Student: Which surface of the target, a DUF2249 domain-containing protein from Rhizobium, does this nanobody cover? Here are the sequences.

Target: MTVVEDHILKLDVREIPRVERHPRIFGMLNSLLPDYQLILTVDHDPVPLYYHLEMHYDGMFGWEYLSRGPEIWEVRIRRKKHEGCNCNCGGGH

Starting nanobody: QVQLVESGGGLVQPGGSLRLSCAASGSISDINVRGWYRQAPGKQRELVAHIYSNGNTKYADSVKGRFTISRDNAKNTVYLQMNSLKPEDTAVYYCNERRFTREEFSLLRGPGEESWGQGTQVTVSS

Predicted structure:
Amino acid sequence: MTVVEDHILKLDVREIPRVERHPRIFGMLNSLLPDYQLILTVDHDPVPLYYHLEMHYDGMFGWEYLSRGPEIWEVRIRRKKHEGCNCNCGGGH
Amino acid sequence: QVQLVESGGGLVQPGGSLRLSCAASGSISDINVRGWYRQAPGKQRELVAHIYSNGNTKYADSVKGRFTISRDNAKNTVYLQMNSLKPEDTAVYYCNERRFTREEFSLLRGPGEESWGQGTQVTVSS
Repeated sequence: MTVVEDHILKLDVREIPRVERHPRIFGMLNSLLPDYQLILTVDHDPVPLYYHLEMHYDGMFGWEYLSRGPEIWEVRIRRKKHEGCNCNCGGGH
Repeated sequence: QVQLVESGGGLVQPGGSLRLSCAASGSISDINVRGWYRQAPGKQRELVAHIYSNGNTKYADSVKGRFTISRDNAKNTVYLQMNSLKPEDTAVYYCNERRFTREEFSLLRGPGEESWGQGTQVTVSS
């Protein structure tokens, strides 16, 4: 198996004031390159974050739970490759 | 608590069309996701389509190009137009809403409030 060097950013928001969590998380997500990932640690199921990604990023990120609580939740959020151009659709389809 | 009422299910031949409706009662939320899930006998409930409060939509791969989700905010109603129906689309269809307070959403906190309809049967059979 070819091992590609994945750049993994980590953020534990339990150490961050609640009002700063949203801008910190999205600042990192917006800077991710394709195939890079953020491993996020939180103290609750981060359902609102998932819906933020669904509402505003239209499938740009993969979402995978690494730990499902109850005390510590971890989610891997991966910036997908440019999959929208995989087919030579000529635009307009 | 929001009450969701589905309608529009029924029996249809392969290749036919149906339009499901989901009317919501109760207060309006600025931040929500509404949509449709379906469950065939012996299978897990699966996402069919979502429509988000900002107007974006999402579809399961199995229905892309055949189904269209839309909403009428004045009637607080979400629709699922189902075209080119196949026997594999046979299931109970449930409408769903998840909503958040502005604080919950801004602070990335809590699961929000989720509501389900009673379900409406769609059967595609010759």

Tutor: A mostly helical patch. The nanobody's CDR3 lies across the target's His22, Phe26, Val47, Pro48, Leu49, Tyr51 and His52, while CDR2 meets Tyr51, Glu54 and Met55. Numbering is sequential along each chain, with no antibody scheme. All structures and binding effects here are model predictions, not experimental findings.

Student: Taking that design as the parent, the best so far, what does F105H do?

Tutor: Predicted affinity decreases sharply. The nanobody's Phe105 rests against the target's Pro48, Tyr51, His52 and Met55, and its backbone hydrogen-bonds to His52. With histidine, no reliable pose emerges. A smaller, more polar ring probably suits this largely nonpolar surface poorly.

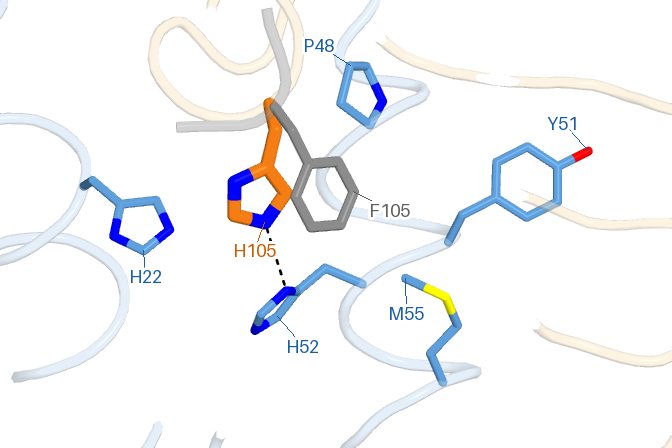
F105H near the target's Pro48, Tyr51, His52 and Met55, with the old side chain gray, the new one orange and target residues blue. The close-ups each come from a single predicted structure, whose polar contacts are dashed; the text counts only contacts that most of the models share.

Student: And F105V/L107I?

Tutor: The pair is expected to hurt badly, and the binding pose becomes uncertain. Valine is nonpolar but may be too short to replace the ring. Leu107, which touches the target's Val19, changes too, so the effects cannot be separated.

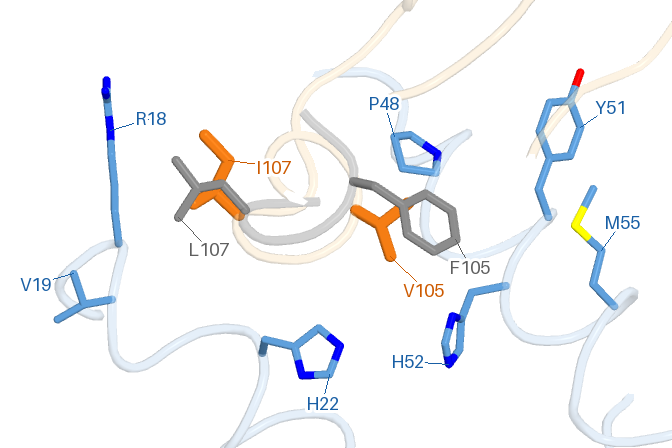
F105V/L107I near the target's Val19, Pro48, Tyr51 and His52.

Student: What about L108M/G110L?

Tutor: The predicted effect is negative, with no dependable pose. The nanobody's Leu108 nestles among the target's His22, Phe26, Pro48, Leu49 and His52, with a backbone hydrogen bond to His44. Methionine may fit less neatly, or leucine may crowd the spot where Gly110 skims His44 and Pro48.

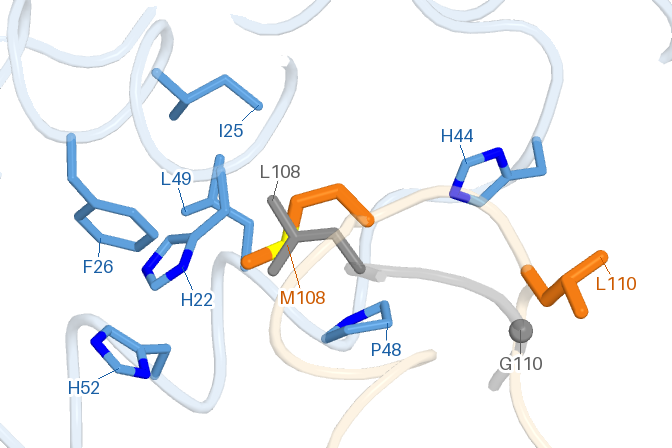
L108M/G110L near the target's His22, Phe26, His44 and Pro48.

Student: How does N56R/F100L/S106R/L108G fare?

Tutor: Predicted affinity decreases steeply, and the model cannot place the nanobody with confidence. Glycine removes the Leu108 side chain, Phe100 gives up the ring that covers the target's Val47, Pro48 and Tyr51, and Asn56 no longer supplies its amide to Met55's backbone. Ser106 only grazes His22. No single mutation can be blamed.

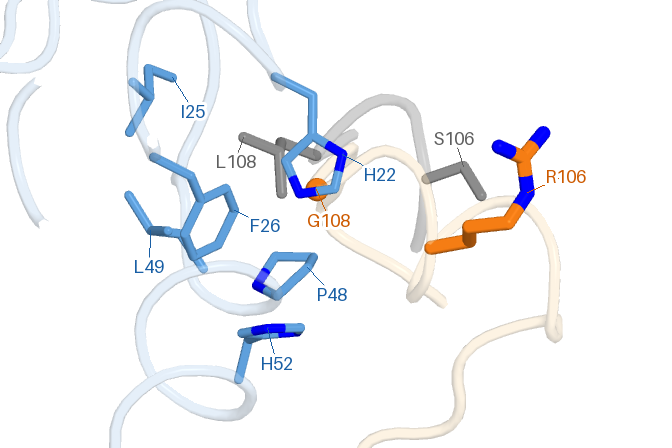
L108G and S106R near the target's His22, Phe26, Leu49 and His52.

Student: What happens with H50L/K58R/F105K/L108S?

Tutor: A large negative effect is predicted, again without a trustworthy pose. The nanobody's His50 only brushes the target's Tyr51, and arginine could in principle keep Lys58's salt bridge to Glu54. The likelier trouble is swapping two well-packed hydrophobic residues, Phe105 and Leu108, for polar ones.

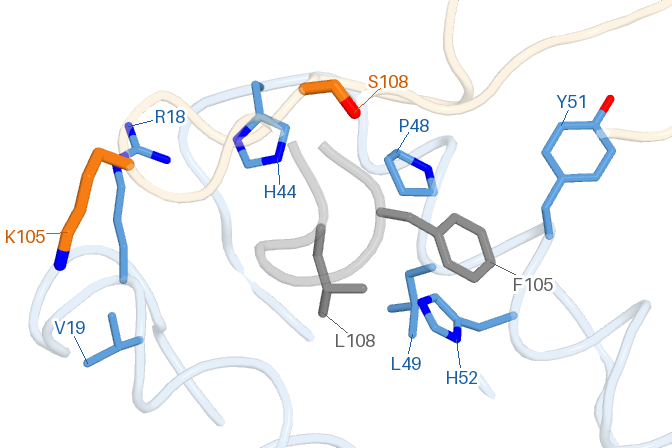
L108S and F105K laid onto the parent's pose, near the target's Pro48, Leu49, Tyr51 and His52.

Student: And Y52W/S53A/S106T/L108A?

Tutor: This is expected to hurt greatly, and the pose is unresolved. Tryptophan adds bulk where the nanobody's Tyr52 meets the target's Tyr51, Glu54 and Met55, while alanine probably underfills Leu108's pocket. Both serines make only marginal contact in the parent.

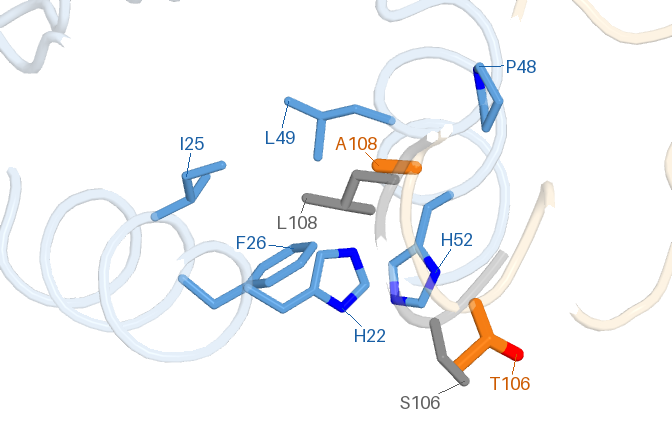
L108A and S106T near the target's His22, Phe26, Leu49 and His52.

Student: What does Y52L/P111I do?

Tutor: Predicted affinity increases, making this the new parent. Leu52 keeps contact with the target's Glu54 and Met55 but leaves Tyr51, and the nanobody's His50 gains a hydrogen bond to Glu54. Ile111 presses against Val47, which proline hardly reaches. Either the nonpolar packing or the new bond could be responsible.

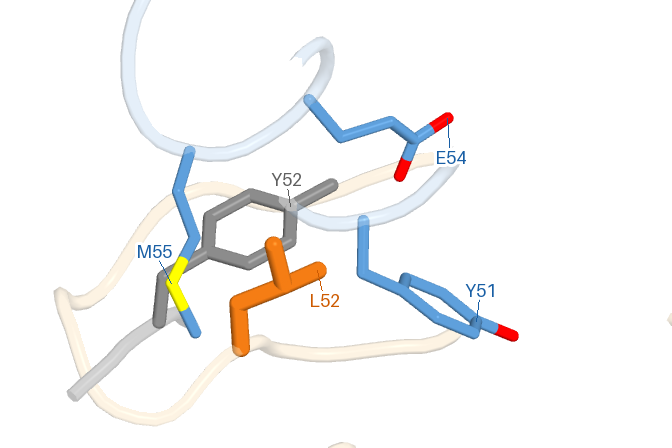
Y52L beside the target's Tyr51, Glu54 and Met55.

Student: How about N54M on that parent?

Tutor: It is expected to hurt. The nanobody's Asn54 both touches the target's Met55 and hydrogen-bonds to its backbone. Methionine keeps only the packing, and the salt bridge from Lys58 to the target's Glu54 also disappears. Those polar losses may explain the drop.

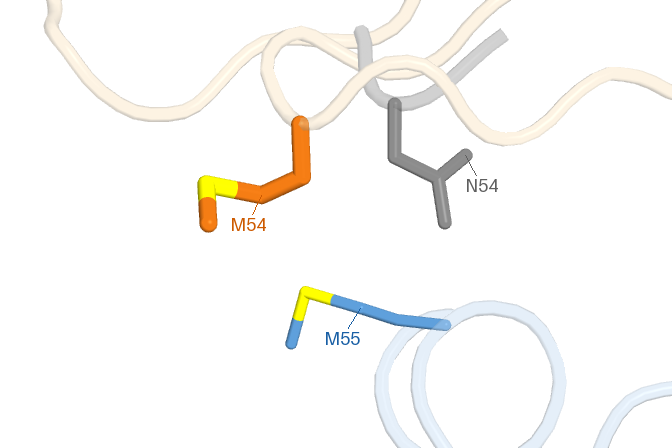
N54M beside the target's Met55.

Student: And F105N?

Tutor: The predicted effect is strongly negative, with no convincing pose. A small polar amide presumably cannot cover the target's Pro48, Tyr51, His52 and Met55 as phenylalanine does. Like F105H, this mutation stands alone, so it points directly to Phe105.

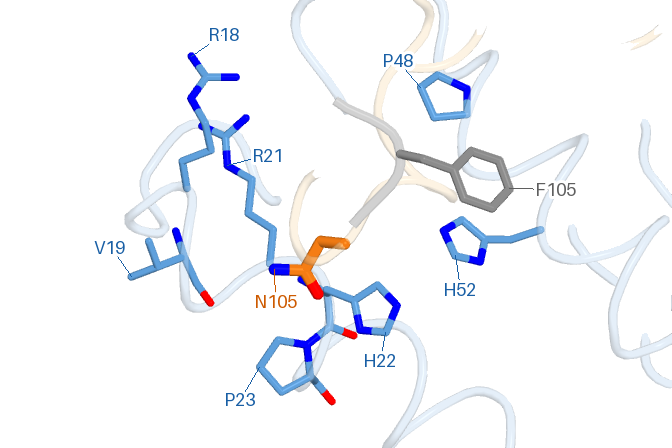
F105N laid onto the parent's pose, near the target's His22, Pro48 and His52.

Student: What about S106R alone?

Tutor: It is expected to help, and the variant becomes the parent. Its own contacts don't explain why, since arginine, like serine, only grazes the target's His22 and His52. However, the nanobody's Arg109 no longer sits close to the target's Arg18, which may ease repulsion between positive charges.

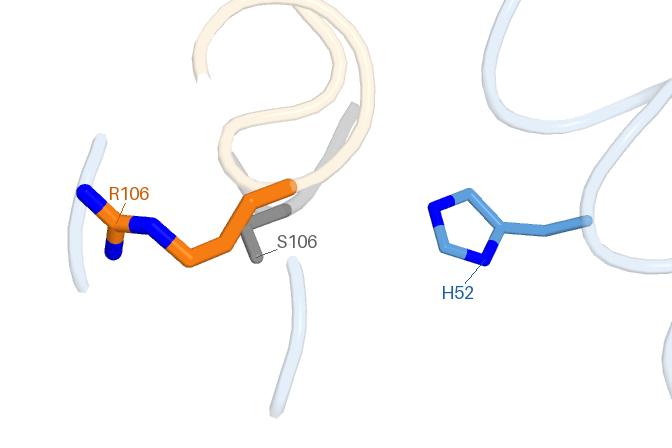
S106R beside the target's His52.

Student: What comes of R109F/I111P?

Tutor: Predicted affinity decreases substantially. Phe109 packs against the target's Arg21, Val42 and His44, where arginine only skims Arg18 and Pro48, and the nanobody's Leu52 regains Tyr51. But proline loses Ile111's hold on Val47, and Leu108 loses its His44 hydrogen bond and Pro48 contact. The new packing apparently cannot make up for these losses.

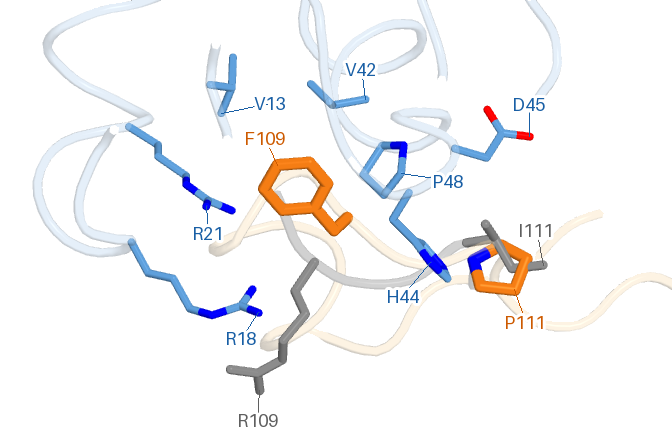
R109F/I111P near the target's Arg18, Arg21, Val42 and His44.

Student: And N32S/I111P?

Tutor: Here the predicted effect is heavily negative. Ser32 drops asparagine's faint contact with the target's Met55, and Pro111 scarcely reaches Val47, although the nanobody's His50 and Lys58 gain packing on Glu54. Both variants restoring proline suffer, which suggests Ile111 matters, though neither isolates it.

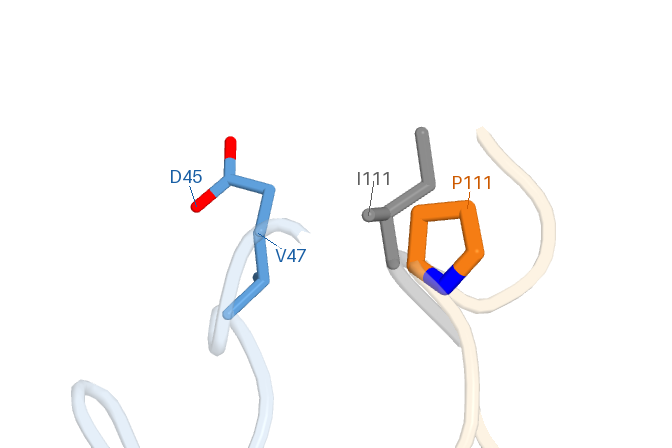
I111P near the target's Asp45 and Val47.

Student: What does R98L/L108E do?

Tutor: It is expected to hurt severely, leaving no credible pose. The nanobody's Arg98 lies against the target's Val47 and Tyr51, which leucine may not reach. Glutamate at 108 would put a charge beside Phe26 and Leu49, where shedding water is probably costly.

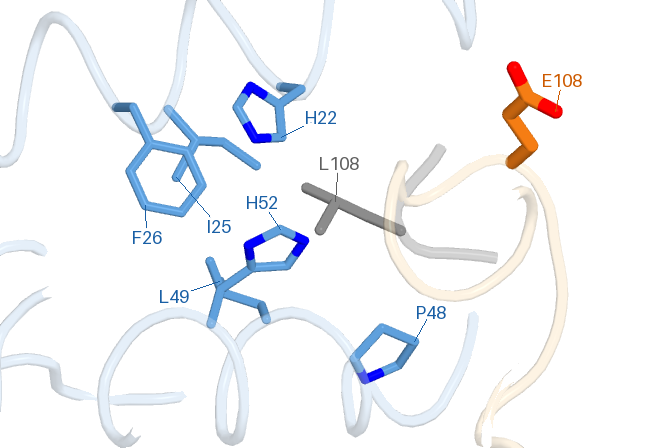
L108E laid onto the parent's pose, near the target's His22, Phe26, Leu49 and His52.

Student: How does S53F/L107E/R109Y/G110Y compare?

Tutor: The predicted effect is positive, and all four mutations carry forward. Phe53 packs on the target's Met55, which serine merely brushes. Leu107 has no stable contact in the parent, whereas Glu107 forms a salt bridge with Arg18. Tyr109 stays peripheral but removes a positive charge near that arginine. Unlike glycine, Tyr110 covers Val47 and Pro48, and its backbone hydrogen-bonds to Asp45's backbone.

The nanobody's His50 and Leu52 also gain packing on Tyr51. Together, these gains seem to outweigh losing the Asn54 and Asn56 hydrogen bonds to Met55 and Arg98's contact with Val47.

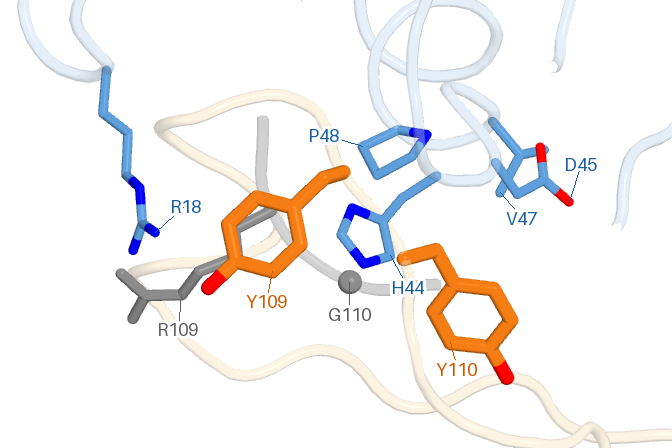
G110Y and R109Y near the target's Arg18, Asp45, Val47 and Pro48.

Student: And N56H?

Tutor: Predicted affinity is essentially unchanged, so the parent stays. Asn56 now hardly touches the target. Histidine hydrogen-bonds to the backbone of the target's Glu54 and packs against Glu54 and Asp58, but the nanobody's Leu52 loses its Glu54 contact. The changes may cancel.

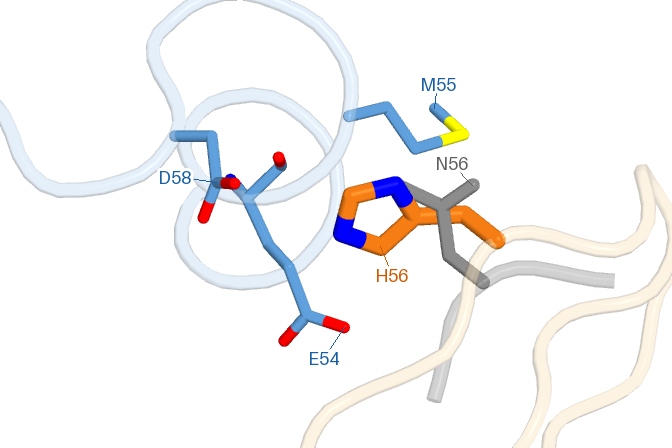
N56H near the target's Glu54, Met55 and Asp58.

Student: What about F53S?

Tutor: Predicted affinity decreases dramatically. Phe53 leans on the target's Met55, while serine makes no lasting contact. This reversion isolates one of the four mutations just adopted, and suggests that a ring against methionine's nonpolar side chain matters in this parent.

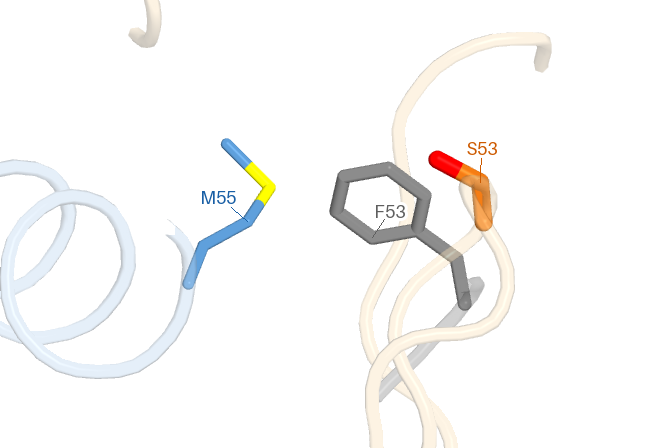
F53S beside the target's Met55.

Student: Which design is best overall?

Tutor: The one carrying Y52L/S53F/S106R/L107E/R109Y/G110Y/P111I. Its modelled interface is confident, and its predicted binding is far better than the starting nanobody's.

Final nanobody: QVQLVESGGGLVQPGGSLRLSCAASGSISDINVRGWYRQAPGKQRELVAHILFNGNTKYADSVKGRFTISRDNAKNTVYLQMNSLKPEDTAVYYCNERRFTREEFRELYYIGEESWGQGTQVTVSS

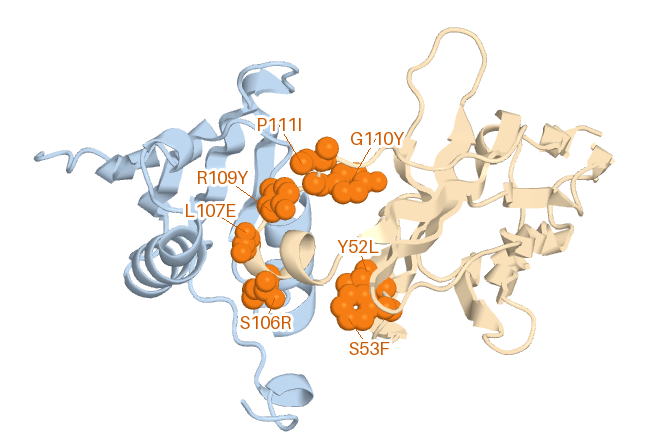
The final complex, with the target pale blue, the nanobody pale orange and side chains that differ from the start as orange spheres.

Student: So what does this target want from a binder?

Tutor: The predictions favor a hydrophobic core, with Phe105 over the target's Pro48, Tyr51, His52 and Met55, Phe100 beside it, and Leu108 among His22, Phe26 and Leu49. In CDR2, they favor Phe53 against Met55, flanked by Leu52 and Asn54, with His50 hydrogen-bonding to the target's Glu54. The support is most direct for Phe105, Phe53 and Asn54; Leu108 only ever changes alongside other residues.

Around that core, they favor Glu107 facing the target's Arg18, Tyr110 over Val47 and Pro48, arginine at 106 and isoleucine at 111, which ends up against His44. Position 56 accepts asparagine or histidine. The predictions argue against small or polar residues at 105 and 108, serine at 53, methionine at 54 and probably proline at 111.